Designing a nanobody against a killer toxin Kp4 domain-containing protein

The target is a killer toxin Kp4 domain-containing protein from Ajellomycetaceae.

Target sequence: MKLSGTAVLALLATSATAIDWTCNNRGGGGHDTLKRLHGQFNRLFGTPNLNIASQQCYLVKCYDHYFGVCNHAGYTQFERSGDRNAAANANPEGGSACGITPSPVNEPYLSYLYTRVNHISLGPKTDVRSC

Starting nanobody (VHH), numbered sequentially along the chain: QVQLVESGGGVVQPGRSLRLSCAASGSIFDDARVGWYRQAPGKQRELVASITSFGGRTNYADSVKGRFTISRDNSKNTMYLQMNSLKPEDTAVYYCYAMTFDFRNASSFRPYYYWGQGTQVTVSS

Folding the sequences together gives this model.
């Protein structure tokens, strides 16, 4: 069974409902480190209007952490205005190996990740830029 | 494999309470964001409440704030929705859900959603 993300998140996610990270590990650098990574990501990848090819991730590596965005679709998707900022504004609470999907209007989504570098391995189709 | 099973639905009079439970099988419950959606006849599904895996942060639809409380007990792989001061407009099928991310590597990173089959709540005089 698959719930369409549109029925769930489009209904209330944009009005009063806060968006939160889902984390599989502990020992992350907290919200302050995430905000610093957000700034570096903006510097290295530009304004939040990326065209992201099928299965592509764009990551910044700074402060022993990754932050970035991945496209889960079999086709190119366009980063949505405000989503990168929404991810950075959500508090990861000291978690690591964290994911968030700010605009889950249709599956498959764009998702952002935040993690210590040793809590994930990189694979193909990952563009990493270091500060 | 993850399965979610709801219980606790029923028919109640306005102003009364119900407690829904959602039991999860499998190992992902501690890492998952979990919550409840509902769908009334002729309407789209709507988020009722959610609670994060880390930090325990809760979110509620405006229509249920102050009346409903979501909680989770990771030792029992179960989450609960306490529904107080029920109104006829709360009548719906309630679905629990769980969402987690695959972090095996950046190439496999993606969200996964799991859904229960639903439990009926009917509020009528």
């Amino acid at each position: 069974m698959k719930l369409s993300g549109t029925a769930v998140l489009a209904l209330l996610a944009t009005s009063a409902t806060a968006i939160d990270w889902t984390c599989n590990n502990r020992g992350g650098g907290g919200h302050d480190t995430l905000k610093r990574l957000h700034g570096q990501f903006n510097r290295l990848f530009g304004t939040p209007n990326l065209n992201i090819a099928s299965q592509q991730c764009y990551l910044v590596k700074c402060y022993d952490h990754y932050f970035g965005v991945c496209n889960h679709a079999g086709y190119t998707q366009f980063e949505r205005s405000g989503d990168r900022n929404a991810a950075a504004n959500a508090n990861p609470e000291g978690g690591s190996a964290c994911g968030i999907t700010p605009s889950p209007v249709n599956e498959p989504y764009l998702s952002y990740l935040y993690t210590r570098v040793n809590h994930i391995s990189l694979g193909p189709k990952t563009d990493v830029r270091s500060c | 494999q993850v399965q979610l099973v709801e219980s606790g639905g029923g028919v109640v009079q306005p102003g009364r309470s119900l407690r829904l439970s959602c039991a999860a099988s499998g190992s992902i419950f501690d890492d998952a964001r979990v919550g409840w959606y509902r769908q009334a006849p002729g309407k789209q599904r709507e988020l009722v409440a959610s609670i994060t895996s880390f930090g325990g942060r809760t979110n509620y639809a405006d229509s249920v704030k102050g009346r409903f409380t979501i909680s989770r007990d990771n030792s029992k792989n179960t989450m609960y929705l306490q529904m107080n001061s029920l109104k006829p407009e709360d009548t719906a099928v309630y679905y629990c859900y769980a969402m987690t991310f695959d972090f095996r590597n950046a190439s496999s990173f993606r969200p996964y959603y799991y859904w229960g089959q639903g439990t009926q709540v009917t509020v009528s005089s």

All structures and binding changes here come from a computer model's assessment of predicted interfaces, and none is measured.

Variant 1. The first replacement is F101Q, in the binder's CDR3. F101 rests against target T22, G99, I100 and S111, and its backbone hydrogen-bonds to target N24. Here's the takeaway for F101Q: predicted binding deteriorates sharply. The model cannot place the binder reliably. A flexible, polar glutamine probably covers this patch poorly compared with a flat hydrophobic ring. The starting sequence remains the working design.

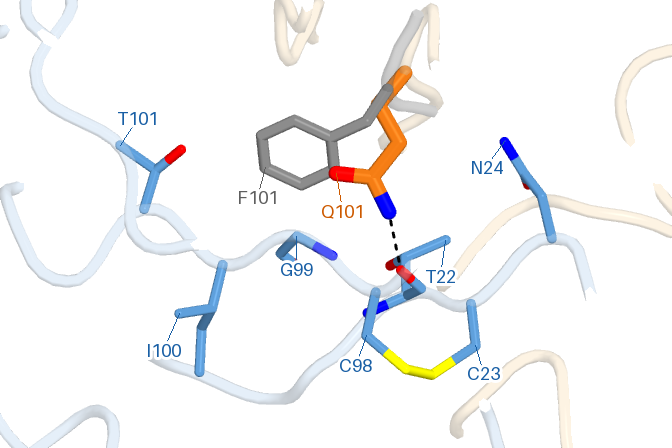
F101Q near target T22, N24, G99 and I100, with the old side chain in gray, the new one in orange and target residues in blue. Here and below, any dashes link polar atoms that lie close in one sampled model; the discussion ignores those that don't recur across predictions.

Variant 2. F101I/S107D changes the same phenylalanine along with CDR3 S107, which hydrogen-bonds to the backbone of target P124. F101I/S107D likely makes the nanobody a much looser binder than the working design, and both are dropped. No dependable binding arrangement emerges. Isoleucine is hydrophobic but may lack the ring's reach and shape, although the added charge at 107 could also be responsible.

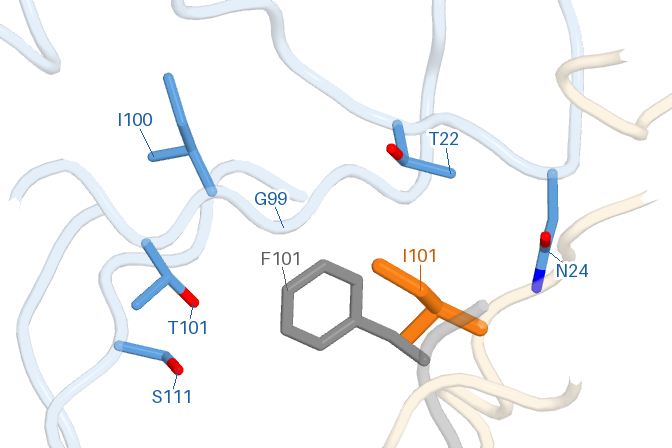
F101I with target T22, N24, G99, I100 and S111.

Variant 3. T52Y/N105Y puts tyrosines at CDR2 T52, which contacts target D20, and CDR3 N105, which contacts target S121. In silico, this variant's affinity declines relative to the working design, so neither is kept. Y52 adds contact with target W21 and E93 and hydrogen-bonds to the W21 and P92 backbones, while Y105 stays against S121. However, binder R57 loses packing with target E93, binder N59 leaves target A18, and binder R104 loses its backbone hydrogen bond to target S121. The bulky rings may displace their neighbors, though neither can be singled out.

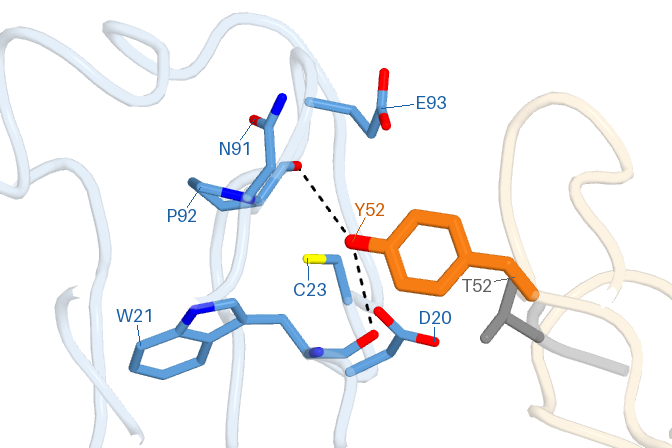
T52Y with target D20, W21, P92 and E93.

Variant 4. F101N puts a short amide in place of the ring lying over target T22, G99 and I100. In this variant, predicted recognition of the target is far poorer than in the working design, and F101 stays. Again the model finds no trustworthy placement. Together with glutamine, this suggests that the site needs a broad nonpolar surface that amides cannot supply.

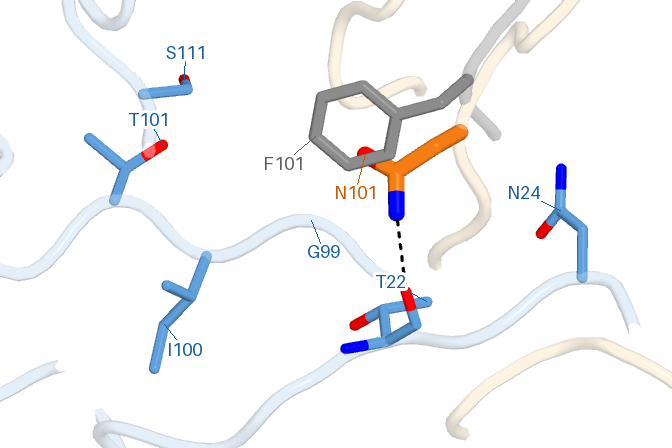
F101N with target T22, N24, G99 and I100.

Variant 5. Y113N replaces a CDR3 tyrosine that only grazes target L9. The takeaway for Y113N is that predicted binding holds steady. N113 contacts target V105 instead, apparently trading one peripheral contact for another. The working design is unchanged.

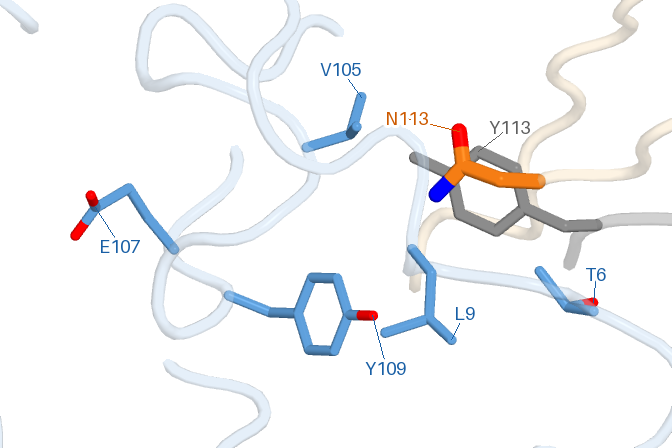
Y113N with target L9, V105 and Y109.

Variant 6. F103N removes a CDR3 ring that lies along target strand residues A97, C98 and G99 and reaches I120. F103N likely makes the nanobody a looser binder than the working design and is discarded. N103 contacts only target N24. Binder F109 gains target C98 but loses H72, and binder P111 gains target Y109. These adjustments presumably cannot make up for uncovering the strand.

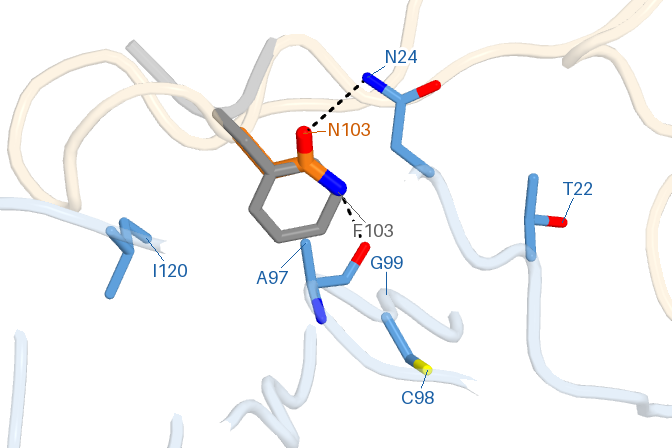
F103N with target N24, A97, C98, G99 and I120.

Variant 7. S53G/P111K changes CDR2 S53, which brushes target T22 and C23, and CDR3 P111, which sits against target H72. In silico, affinity falls below that of the working design, which keeps both original residues. G53 makes no consistent contact, while K111 meets target T101 and forms a backbone hydrogen bond with target Y109. Binder F54 also gains target C23 and N25. The contacts don't explain the decline, but adding glycine and removing proline could each loosen a loop.

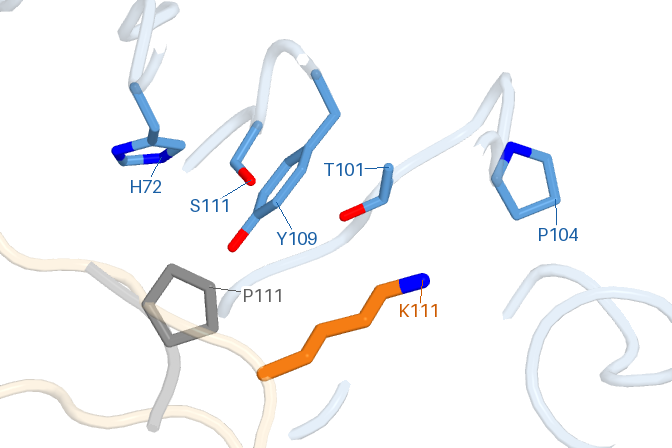
P111K with target H72, T101 and Y109.

Variant 8. F54I/F101S replaces both F101, over target T22, G99 and I100, and CDR2 F54, which lies against target loop residues R26, E93, G94 and G95. Predicted recognition is much poorer than in the working design, and the pair is dropped. The binder has no reliable modelled position. Given the earlier single replacements, losing F101 could be enough, so this says little about F54I.

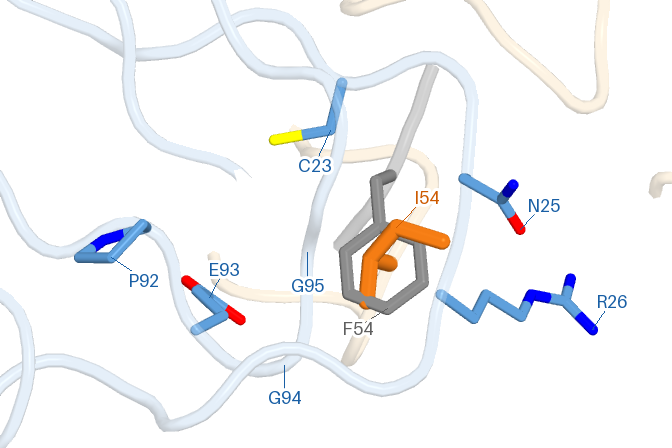
F54I with target R26, E93, G94 and G95.

Variant 9. F103P puts proline in place of the ring covering target A97, C98, G99 and I120. Here's the takeaway: predicted binding deteriorates, so F103 stays. P103 only skims target N24 and I120, and the binder shifts. It gains contact with target C23, T101 and G123 but loses contact with G94, A18 and L122. Like asparagine, proline is probably too short to cover the strand, and it also constrains the backbone.

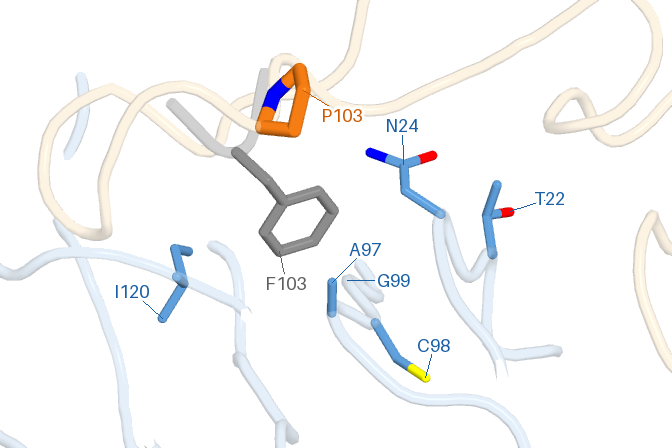
F103P with target N24, A97, G99 and I120.

Variant 10. F103L/F109L changes F103, on the target's A97–G99 strand, and CDR3 F109. The latter contacts target C70, H72, G99, S111, Y112 and L113 and makes a backbone hydrogen bond to H72. The pair likely gives a looser binder than the working design and is not kept. L103 touches target N24, A97 and I120, while L109 retains only C70, S111 and L113. The binder shifts, adding contacts with target D20, T22 and C23. Neither leucine reaches target G99, which suggests lost surface coverage, although their individual effects are unresolved.

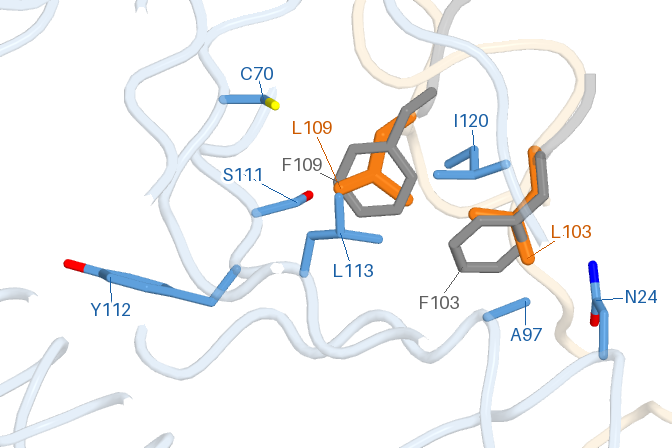
F109L and F103L with target C70, A97, S111, L113 and I120.

Variant 11. Y113Q returns to the binder tyrosine that lightly touches target L9. In silico, its affinity is on par with the working design, which stays as it is. Q113 hydrogen-bonds to target Y109 and binder P111 also contacts that residue, while binder N59 loses target A18. With both amides tolerated, position 113 appears to contribute little.

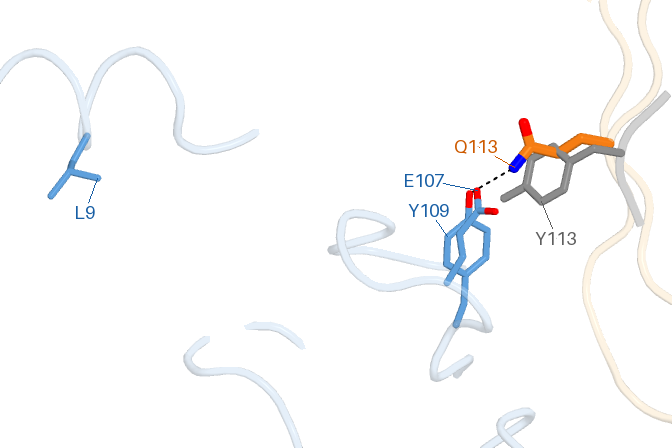
Y113Q with target L9, E107 and Y109.

Variant 12. A32S/S107P changes CDR1 A32, which has no regular target contact, and CDR3 S107, which hydrogen-bonds to the target P124 backbone. Predicted recognition is improved, and this variant becomes the working design. S32 grazes target T22, and P107 sits against target G123. Binder T52 gains a hydrogen bond to target E93, and binder F54 trades target G94 for C23 and N25. The salt bridge from binder R57 to target E93 disappears, as does the backbone hydrogen bond from binder F101 to target N24. Proline may hold CDR3 in a favorable shape, but the credit belongs to the pair.

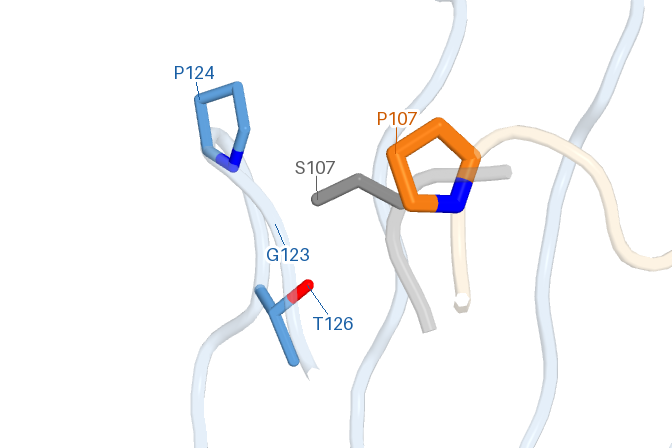
S107P with target G123, P124 and T126.

Variant 13. M99V shortens a residue at the base of CDR3 that rests against target T22. The takeaway for M99V is that predicted binding improves, and it joins A32S/S107P in the working design. V99 has only slight contact with T22, but binder R33 now hydrogen-bonds to that threonine. Binder T52 and R57 also gain packing with target E93 and N91, respectively. The compact valine plausibly makes room for R33 and lets CDR2 settle closer.

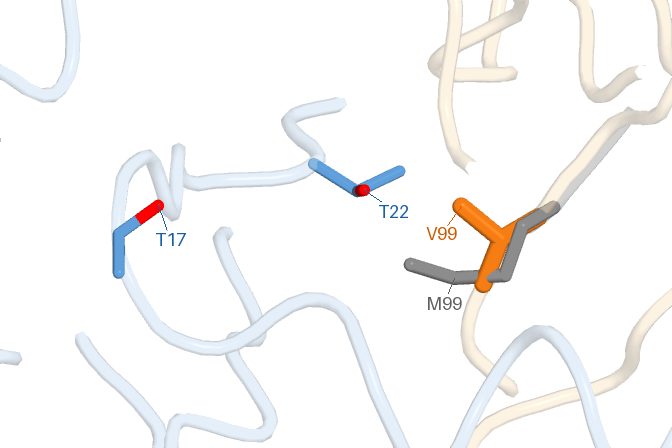
M99V with target T17 and T22.

Variant 14. A106N/F109M changes CDR3 A106, whose backbone hydrogen-bonds to the target S121 backbone, and F109, now against target C70, G99, S111, Y112 and L113. The result is likely neither a tighter nor a looser binder than the working design, and it is not adopted. N106 has no persistent contact, while M109 keeps C70 and L113 and adds a backbone hydrogen bond with S111. Binder N105 leaves target S121, but binder F103 forms a backbone hydrogen bond there and contacts target I120, and binder S108 meets target H72. This rearrangement may offset the losses.

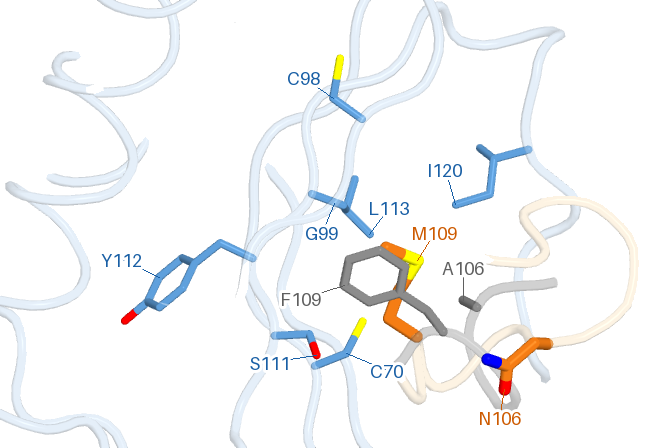
F109M and A106N with target C70, S111, L113 and I120.

Variant 15. F109Y adds a hydroxyl to the binder ring lying against target C70, G99 and S111–L113. In silico, affinity declines relative to the working design, so phenylalanine stays. The tyrosine keeps C70 and L113 and reaches target I120, but leaves G99, S111 and Y112. Binder R104 also loses its backbone hydrogen bond to target S121. The hydroxyl probably fits this largely nonpolar site poorly and pushes the ring aside.

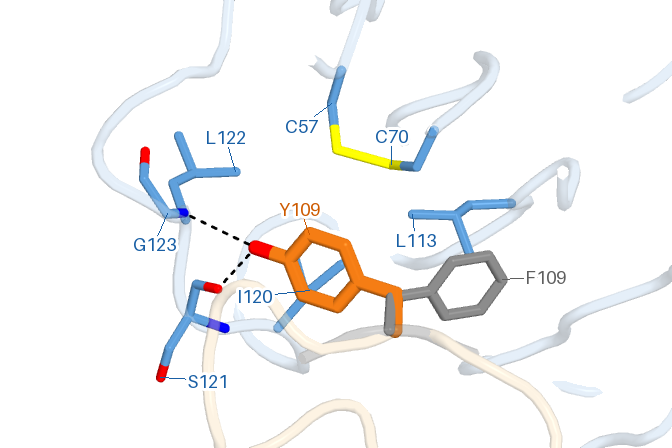
F109Y with target C70, L113, I120 and S121.

Variant 16. T52N replaces the CDR2 threonine that now contacts target D20 and E93 and hydrogen-bonds to E93. Predicted recognition is far poorer than in the working design, and T52 is retained. N52 still hydrogen-bonds to E93 but loses the packing. Binder R33 loses its hydrogen bonds to target T22 and the D20 backbone, and binder G56 loses its backbone hydrogen bond to target E93. Threonine's small, branched shape seems to support this whole network.

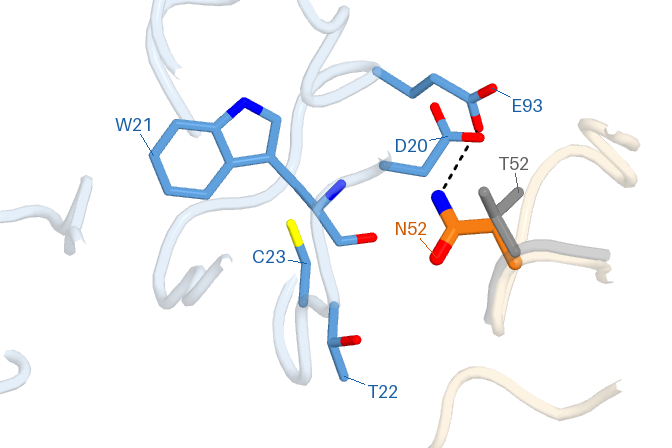
T52N with target D20, T22 and E93.

Variant 17. N105L puts a hydrophobic side chain at the CDR3 position touching target S121. Here's the takeaway for N105L: predicted binding holds steady, leaving the working design unchanged. L105 keeps that contact, binder R104's hydrogen bond to S121 becomes a backbone-to-backbone one, and binder framework residue L47 meets target A16. Polarity at 105 appears to matter little.

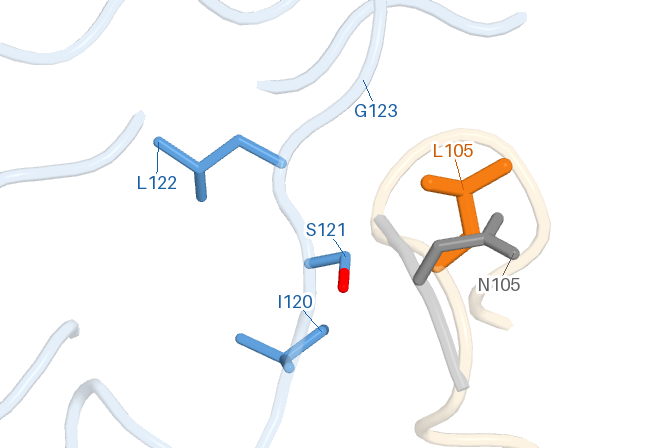
N105L with target I120, S121 and L122.

Variant 18. T100V/R104K changes CDR3 T100, which skims target T22, and R104, whose backbone hydrogen-bonds to target S121. The pair likely leaves the binder neither tighter nor looser than the working design and is not carried forward. Both contacts persist, as seems reasonable when valine preserves threonine's shape and lysine preserves the charge and the backbone bond.

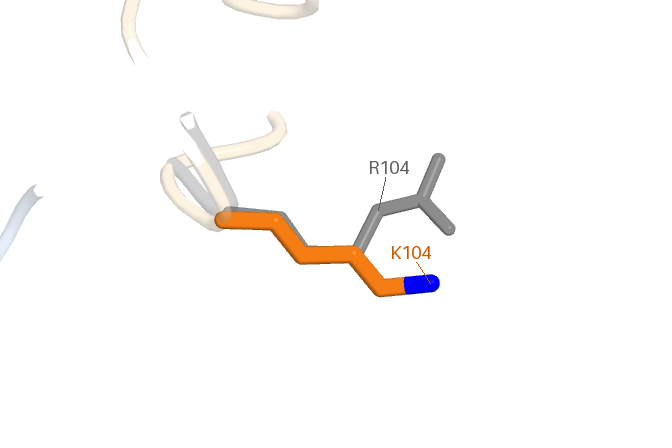
R104K, with no target residue close enough to be drawn.

The best design overall is variant 13, carrying A32S/M99V/S107P, with a confidently modelled interface and much stronger predicted binding than the start.

Final sequence: QVQLVESGGGVVQPGRSLRLSCAASGSIFDDSRVGWYRQAPGKQRELVASITSFGGRTNYADSVKGRFTISRDNSKNTMYLQMNSLKPEDTAVYYCYAVTFDFRNAPSFRPYYYWGQGTQVTVSS

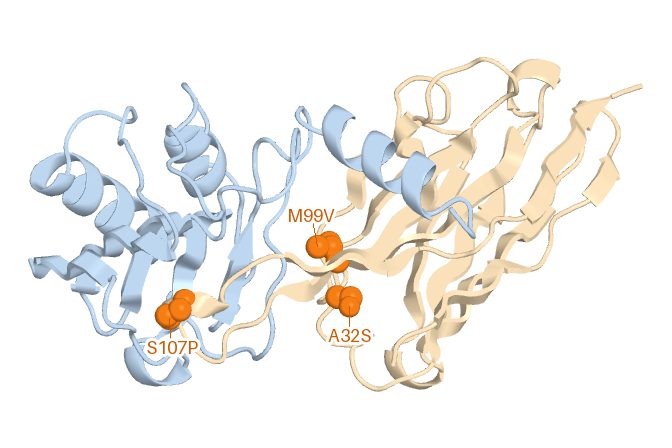
The final complex, with the target in pale blue, the binder in pale orange and side chains that differ from the start as orange spheres.

The predictions favor broad hydrophobic coverage from CDR3 around the target's G99 strand. Binder F101 covers target T22, G99 and I100, binder F103 covers target A97–G99, and binder F109 lies against target C70 and S111–L113. Phenylalanine is the safest choice at all three, although methionine at 109 is tolerated alongside A106N. Avoid amides at 101, asparagine or proline at 103, and tyrosine at 109.

Around target D20, T22 and E93, the predictions favor a closely fitted polar network. Keep the binder's small, branched T52, which asparagine cannot replace. Binder R33 and N59 supply hydrogen bonds and R57 a salt bridge to target D20, while binder F54 lies on the neighboring loops, though none of these is tested alone. A compact valine is preferred to methionine at binder position 99, and S32 and P107 are favored as a pair.

Near target S121, the hydrogen bonds use the binder's backbone, and the side chains seem less constrained. Leucine at binder position 105, the T100V/R104K pair and amides at the peripheral position 113 all leave predicted binding about the same.